# Editing a minibinder against a Phytophthora megakarya Avh protein

A tyrosine near the C-terminus of this avirulence (Avh) protein from Phytophthora megakarya marked one end of the binding site, which stretched across hydrophobic helical surfaces to a cluster of basic side chains. The binder was an 85-residue helical miniprotein. All structures and outcomes here were computer predictions, and none was measured at the bench.

Target sequence: MFSAILSYLKKIKRFFQSRENVELQSWLKARLSTDDVFKILQLDEAGDKLLSNPNLKRWAAFVEKKIGNPPELMMVMKLRTHYDDATLARMFEFGTKTKGTRKMAKKLQDAQFVRWFLDGKWPNEIIDDVFKVPLGASWTKTDDVQPIWAKYSKYFEKYKPNWRDLQ

Starting binder sequence: MSEAELEAVAKHLGGDPAGREAIQEVLESIERHFRDPRAARPILLAALRKILEGSDDPDADDIVTYLAAIGQLALFEERAEERRR

Folding the sequences together gives this model.
């Protein structure tokens, strides 16, 4: 009965535990925020090369050590203060098709879907709210928006079955 | 969660005895009255907030938000599992 709550409390405990790593320990001892390390690693300047930047995995390791596992939800929370959601969604979708970025891109895409879901965004709402597709404009045959919408719809259906019937 | 683990968490959050008491109060309340995870979630968030208010960690607010999100998702996973049975 209390397993989920005990799991939350254990995550607090793990938040303050760390394993030795010279770089990570230096940043933890300096009490740097996840955003500080993001900027030290120049990920705010990476632009469309964010996912191919080798520093992204270093940042992910810091987030994991400081915050907990899995780090991707916290990473998306921080990324959306530096990049808009549509830019991130397109980066992640493109990254899932590239061998060197596929695993990280998938994890970040899934974390973005979690964020959209918990923000209360239904699948058709991302068309307007995220991608800003004008009313009446076609998006159903696009190489970017349609695949993202389809993946989010499948994610959403896990928790809201028959959502299309509810309109 | 043992008393030693609670004290270790409180020490990382700035060593405030009030933070340790808040954790213990929440755990005791959960153990005494808790039958529904949804009813315990506000108590857990309040306890986490009190612990992190005693912390000078610049990520403290984001950590609370992250933990709340994980908890909300776990609830949706539980309901989805129940529907599949």
């Amino acid at each position: 009965m209390f397993s989920a709550i005990l799991s939350y409390l254990k995550k607090i405990k793990r938040f303050f535990q760390s394993r030795e790593n010279v770089e990570l320990q230096s940043w933890l001892k300096a009490r740097l925020s996840t955003d500080d390390v993001f900027k030290i690693l120049q990920l705010d300047e990476a632009g469309d090369k964010l996912l191919s930047n080798p520093n992204l995995k270093r940042w992910a390791a810091f987030v994991e050590k400081k915050i907990g596992n899995p780090p991707e939800l916290m990473m998306v929370m921080k990324l959306r203060t530096h990049y808009d959601d549509a830019t991130l969604a397109r980066m992640f979708e493109f990254g899932t098709k590239t061998k060197g970025t596929r695993k990280m891109a998938k994890k970040l895409q899934d974390a973005q879907f979690v964020r959209w879901f918990l923000d209360g965004k239904w699948p058709n709402e991302i068309i307007d709210d995220v991608f800003k597709v004008p009313l009446g404009a076609s998006w159903t045959k696009t190489d970017d928006v349609q695949p993202i919408w389809a993946k989010y719809s499948k994610y959403f259906e896990k928790y809201k079955p028959n959502w299309r019937d509810l309109q | 969660m043992s008393e030693a683990e609670l004290e270790a968490v409180a020490k990382h959050l700035g060593g405030d005895p009030a933070g340790r008491e808040a954790i213990q109060e929440v755990l005791e309340s959960i153990e005494r009255h808790f039958r529904d995870p949804r009813a315990a979630r506000p108590i857990l968030l309040a306890a986490l907030r009190k612990i992190l208010e005693g912390s000078d960690d610049p990520d403290a607010d984001d950590i609370v938000t992250y933990l709340a999100a994980i908890g909300q998702l776990a609830l949706f996973e539980e309901r989805a599992e129940e529907r599949r049975r």

Each variant was made from, and compared with, the current lead, which at first was the starting binder. Edited residues belong to the binder, and the residues they touch belong to the target.

1. D62F and E77A changed helix 4, where Asp62 lay against Met74 and formed a salt bridge with Lys78, and Glu77 hydrogen-bonded to Tyr159. For this variant, binding was expected to be weaker than the current lead's. No reliable complex emerged, perhaps because neither replacement could keep those polar bonds.

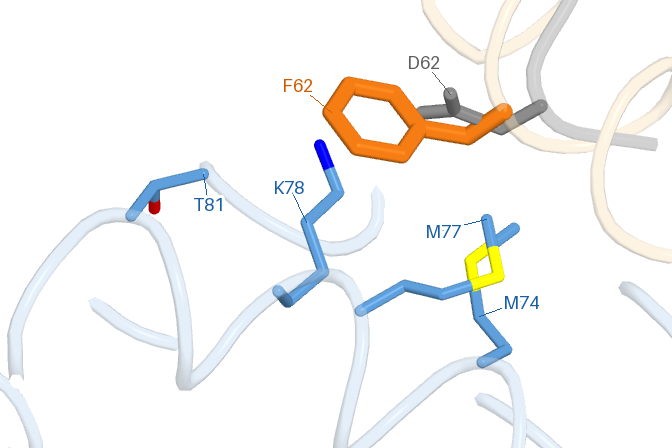
D62F near the target's Met74, Met77 and Lys78, with the old side chain gray, the new one orange and target residues blue. These views use one predicted model apiece and draw its polar contacts as dashes; some don't hold up in repeat predictions, and the text doesn't count them.

2. Q72I and E77I replaced Gln72, which rested on Leu118, and Glu77, the partner of Tyr159. The edits rendered the binder less potent in the prediction, and its placement became uncertain. Isoleucine cannot supply the side-chain hydrogen bond to Tyr159, which may explain part of the loss.

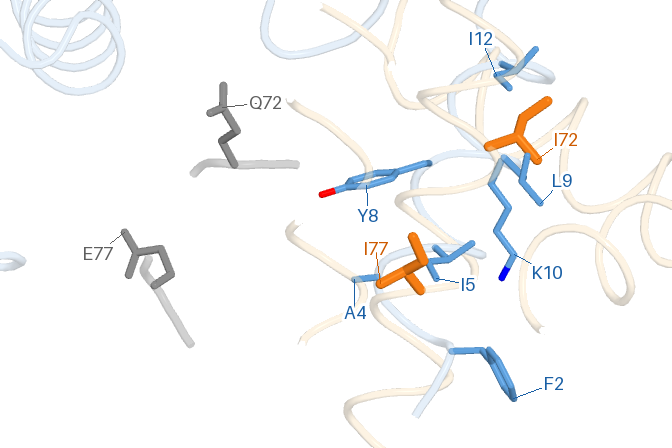
Q72I and E77I overlaid on the lead's structure, with the target's Phe2, Ile5, Tyr8 and Leu9.

3. A69L, I70L and F76W were examined together in helix 4. Ala69 grazed Leu73, Arg115 and Leu118, Ile70 grazed Leu73, and Phe76 sat against Phe117, Leu118 and Tyr159. Predicted binding was greatly diminished, with no dependable binding geometry. The larger side chains at 69 and 76 may have crowded the interface.

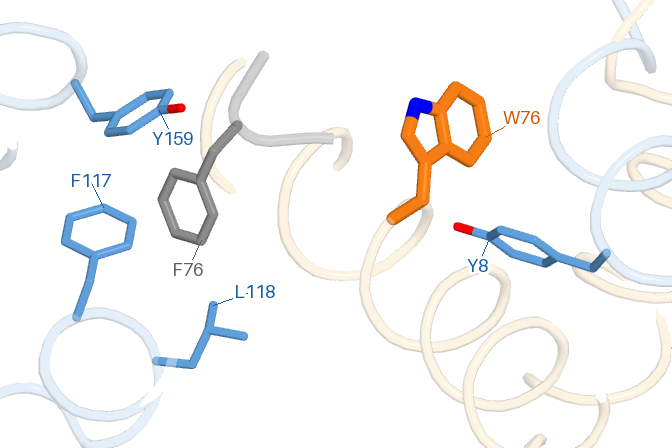
F76W overlaid on the lead's structure, with the target's Phe117, Leu118 and Tyr159.

4. D59N and D62M neutralized two aspartates. Asp59, in the loop before helix 4, touched Ser33, hydrogen-bonded to the side chain and backbone of Thr34 and paired with Lys66, while Asp62 paired with Lys78. The modelled effect on binding was strongly detrimental, and the binder could not be placed reliably. Asparagine nearly preserves aspartate's shape, so lost charge at one or both positions was a likely cause.

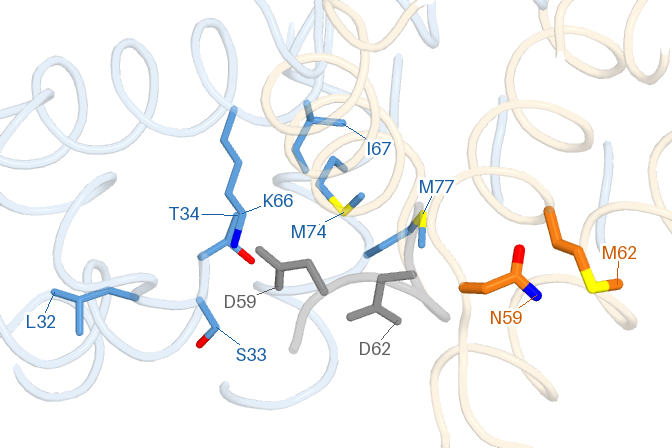
D59N and D62M overlaid on the lead's structure, with the target's Thr34, Lys66 and Met74.

5. I23M and A80L altered Ile23 in helix 2, which had no lasting target contact, and Ala80 in helix 4, which touched Tyr159. The pair was predicted to enhance affinity and became the current lead. Met23 stayed off the target, while Leu80 reached Lys158 as well as Tyr159, plausibly covering more nonpolar surface. The binder also shifted, bringing its Ala4 onto the target's Asn69 and its Arg41 near the target's Arg115, so the gain could not be assigned to leucine alone.

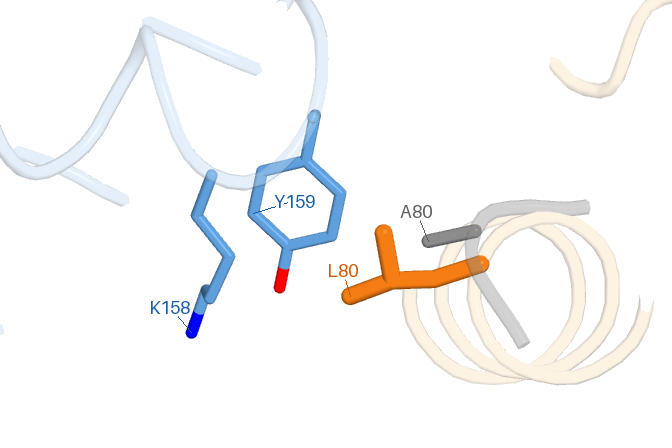
A80L beside the target's Lys158 and Tyr159.

6. A46F and A47W replaced helix 3 alanines that had no persistent contact with the target. For this variant, binding was expected to be far weaker than the current lead's, and no credible complex formed. Interface contacts did not explain this, though the large rings may have disturbed the binder's own fold.

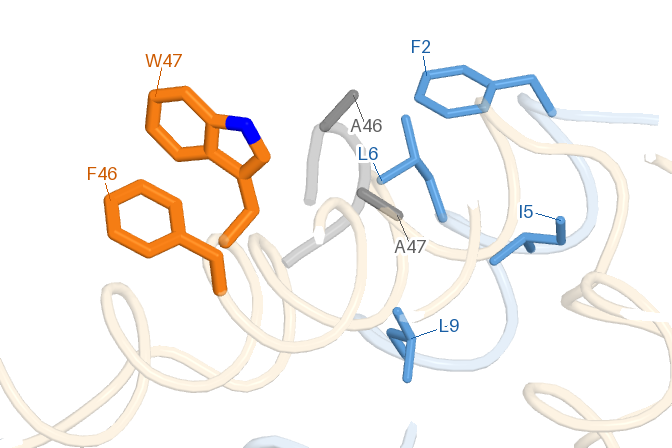
A46F and A47W overlaid on the lead's structure, with the target's Phe2, Ile5, Leu6 and Leu9.

7. R38W and I51V also fell in helix 3, where Arg38 only brushed Gly120 and Trp122, and Ile51 made no regular contact. They rendered the binder more potent in the model, and both were carried forward. Trp38 hydrogen-bonded to the Phe117 backbone and nestled among Phe117, Leu118, Gly120, Trp122, Phe156 and Lys160, whereas Val51 remained uninvolved. The binder's Lys11 and Arg41 also gained hydrogen bonds to the backbones of the target's Lys66 and Leu118, respectively. The indole's fit to this aromatic patch was the likeliest reason for the gain.

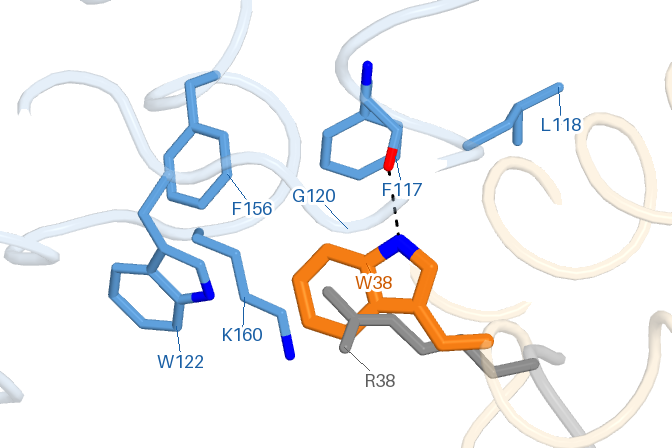
R38W among the target's Phe117, Leu118, Gly120, Trp122, Phe156 and Lys160.

8. D62V and Y66F were examined next. Asp62 held the salt bridge to Lys78, and Tyr66, a helical turn away, lay across Ile67, Leu73, Met74 and Met77. Computed binding was sharply diminished, leaving the arrangement of the chains in doubt. Losing the acid, the tyrosine hydroxyl or both could have been responsible.

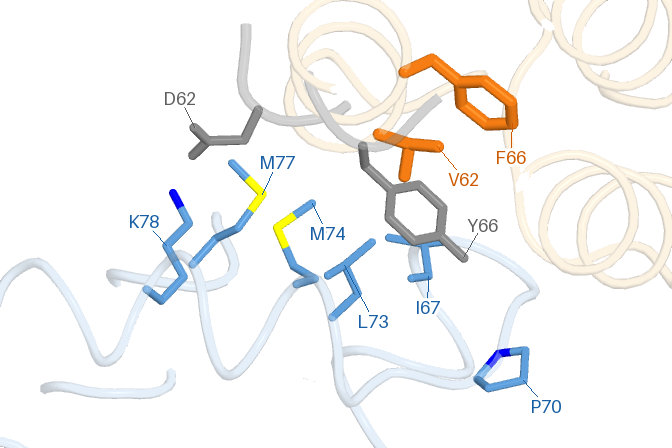
D62V and Y66F overlaid on the lead's structure, with the target's Ile67, Leu73, Met74 and Lys78.

9. Q72M and F76V changed two residues that touched Leu118, with Phe76 also meeting Phe117 and Tyr159. The predicted effect on binding was detrimental. Met72 kept its contact, but Val76 no longer reached Leu118, and the binder's Trp38 lost its packing against the target's Leu118 and Trp122. Valine was probably too small to stand in for the ring.

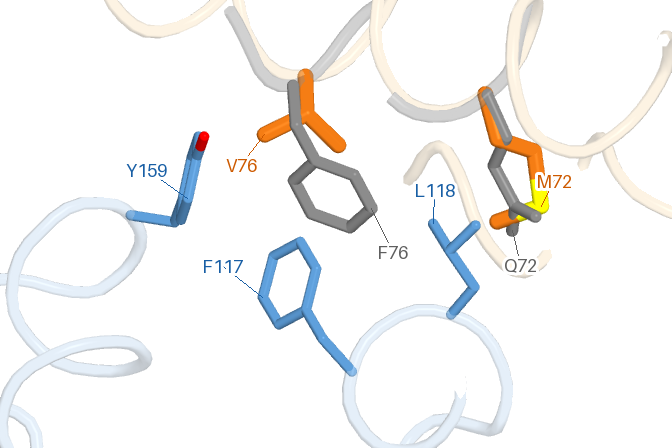
Q72M and F76V beside the target's Phe117, Leu118 and Tyr159.

10. R41N and E77N replaced Arg41 in helix 3, which bonded to Asp119 and the Leu118 backbone but lay near the like-charged Arg115, and Glu77, which bonded to Tyr159. The variant was predicted to be affinity-neutral and was not kept. Asn41 withdrew from the target, perhaps shedding attraction and repulsion alike. Asn77 preserved the hydrogen bond, suggesting that this position did not need a charge.

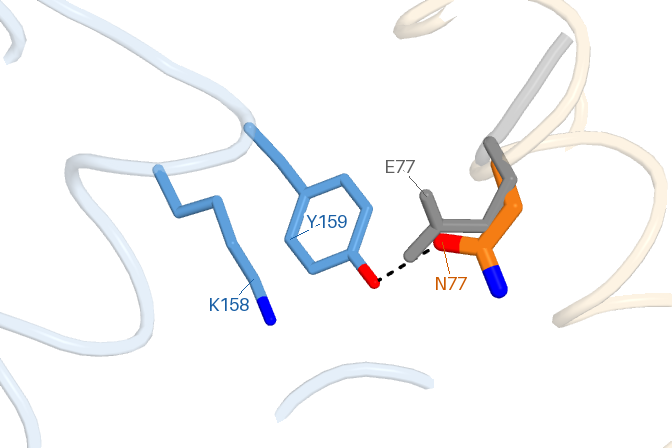
E77N beside the target's Lys158 and Tyr159.

11. R41K, Q72M and L73K changed the residues around the target's Leu118. Arg41 bonded to its backbone and to Asp119, Gln72 leaned on it, and the binder's Leu73 skimmed it along with Val114, Tyr155 and Tyr159. Binding was expected to be stronger than the current lead's, and all three edits were kept. Lys41 retained both bonds, Met72 offered Leu118 a less polar neighbor, and Lys73 settled against Val114. Better nonpolar packing may have helped, but no edit was isolated.

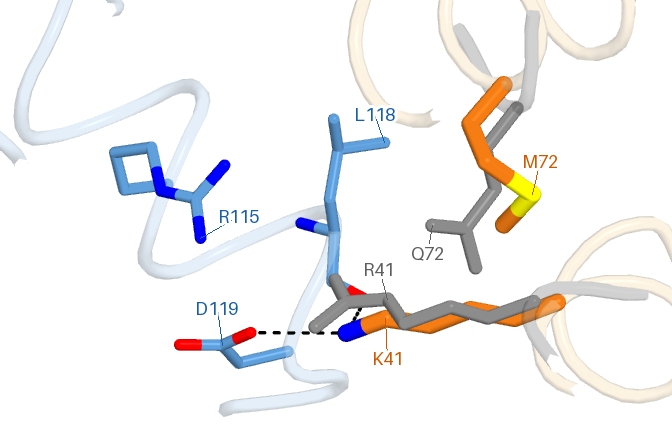
R41K and Q72M near the target's Arg115, Leu118 and Asp119.

12. K41R and E77D were conservative swaps of Lys41, bonded to Leu118 and Asp119, and Glu77, bonded to Tyr159. They left the binder neither more nor less potent in the prediction and were dropped. Arg41 sat near Arg115 without lysine's bonds, and Asp77 packed less but kept its hydrogen bond. Position 41 seemed tolerant, and retaining the Tyr159 bond may have sufficed at 77.

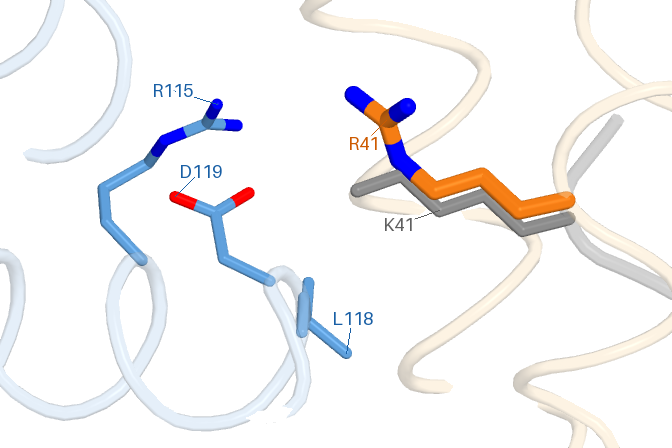
K41R near the target's Arg115, Leu118 and Asp119.

13. A39D and T65A were examined together. Ala39 in helix 3 had no stable target contact, and Thr65 in helix 4 rested on Met77. Modelled binding was enhanced, making this the current lead. Asp39 stayed clear of the target and Ala65 still touched Met77, so the contacts did not explain the gain. Alanine's preference for helices may have contributed.

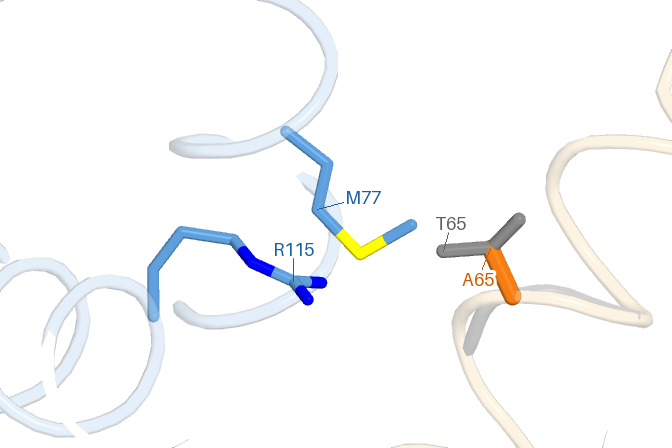
T65A near the target's Met77 and Arg115.

14. D59V and A69V replaced Asp59, bonded to Thr34 and Lys66, and Ala69, lightly touching Leu73 and Leu118. The computed effect on binding was severely detrimental, with no trustworthy complex. Valine cannot make aspartate's side-chain bonds, and it may also have been too bulky at 69.

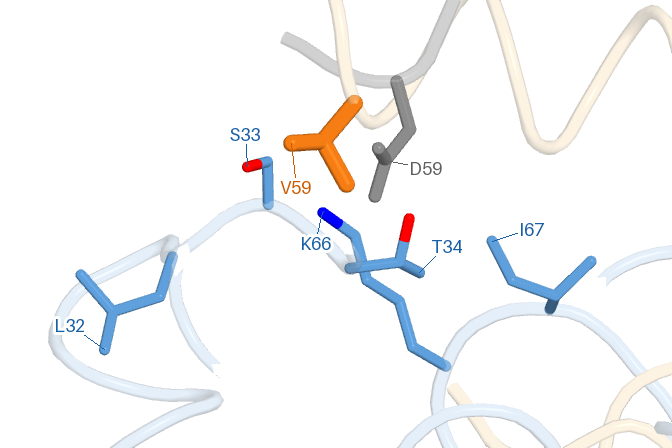
D59V overlaid on the lead's structure, with the target's Ser33, Thr34, Lys66 and Ile67.

15. A69W and M72Y put aromatic rings where Ala69 had skimmed Leu73 and Leu118, and Met72 had pressed on Leu118. The variant was predicted to reduce affinity greatly. Trp69 touched Leu73, Met77, Arg115 and Leu118, and Tyr72 still met Leu118. However, the binder's Lys41 lost its hydrogen bond to the target's Leu118, and its Lys73 left the target's Val114. The extra bulk may have wedged the surfaces apart.

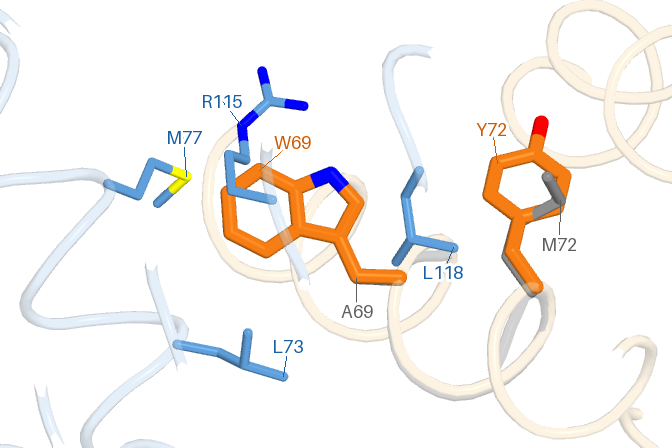
A69W and M72Y among the target's Leu73, Met77, Arg115 and Leu118.

16. D59T and F76I changed Asp59, the partner of Thr34 and Lys66, and Phe76, set against Phe117, Leu118 and Tyr159. Binding was expected to be much weaker than the current lead's, and the model found no convincing placement. Threonine lacks the charge and isoleucine the flat ring, so either could have hurt.

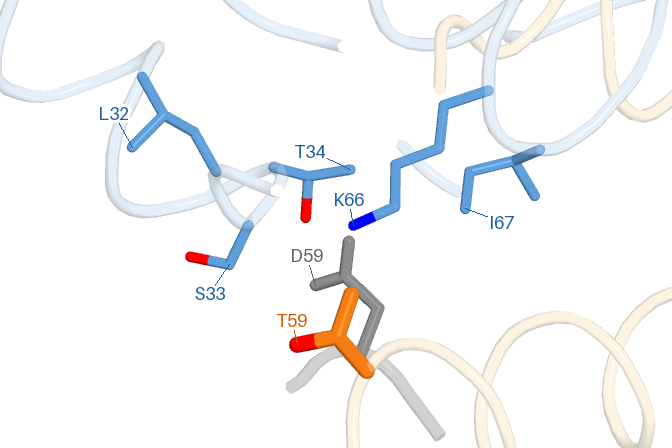
D59T overlaid on the lead's structure, with the target's Ser33, Thr34, Lys66 and Ile67.

17. A4M and I63K replaced Ala4 in helix 1, which touched Asn69, and Ile63 in helix 4, which lay on Ile67. They rendered the binder less potent in the prediction. Met4 made no lasting contact, and Lys63 only brushed Lys66 and Ile67. Trading hydrophobic packing for a positive charge beside a target lysine was probably unfavorable.

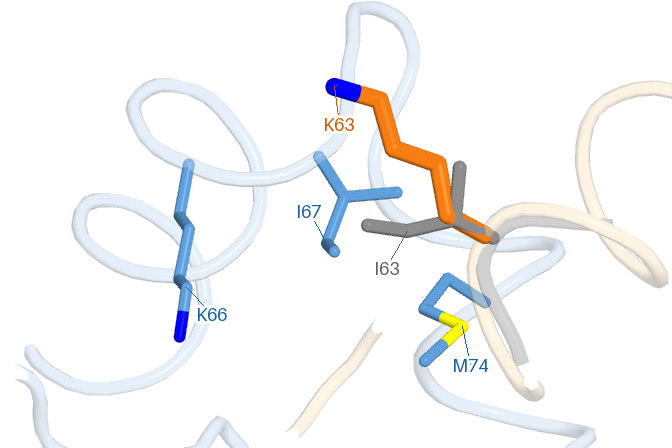
I63K near the target's Lys66, Ile67 and Met74.

18. A8V and E77F were examined together. Ala8 in helix 1 grazed Ile67 and Gly68, and Glu77 hydrogen-bonded to Tyr159. Predicted binding was diminished. Val8 reached Gly68, but the binder's Ala4 left the target's Asn69. Phe77 touched Tyr159 without the hydrogen bond, a loss that extra packing apparently did not repay.

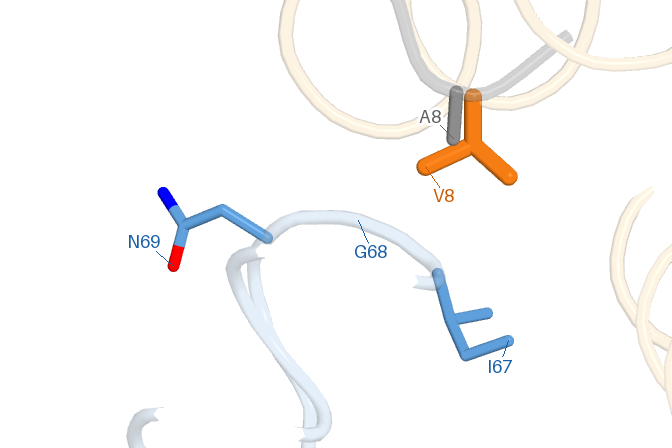
A8V beside the target's Ile67, Gly68 and Asn69.

The best design was variant 13, carrying I23M, R38W, A39D, R41K, I51V, T65A, Q72M, L73K and A80L. Its interface was modelled with confidence, and its predicted binding was far better than the starting binder's.

Final binder sequence: MSEAELEAVAKHLGGDPAGREAMQEVLESIERHFRDPWDAKPILLAALRKVLEGSDDPDADDIVAYLAAIGMKALFEERLEERRR

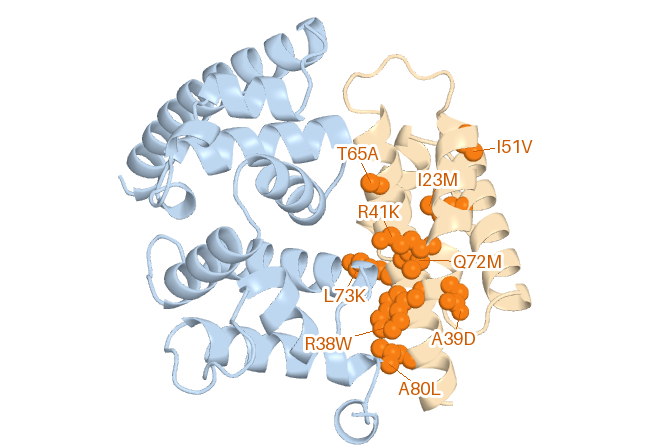
The final complex, with the target pale blue, the binder pale orange and the side chains that differ from the start as orange spheres.

Because edits always came in groups, preferences at single positions remained inferences. At the basic end of the site, the predictions favored aspartates at binder positions 59 and 62, facing the target's Thr34, Lys66 and Lys78, with Ile63 and Tyr66 covering the hydrophobic surface nearby. At the aromatic end, they favored the binder's Trp38, Phe76 and Leu80 against the patch running from the target's Phe117 and Trp122 to Tyr159. Binder position 77 did best with a side chain able to hydrogen-bond to that tyrosine, whether Glu, Asp or Asn, while position 41 was more forgiving. The predictions argued against removing either aspartate, resizing Phe76, placing lysine at 63, or enlarging the binder's alanines at 46, 47 and 69.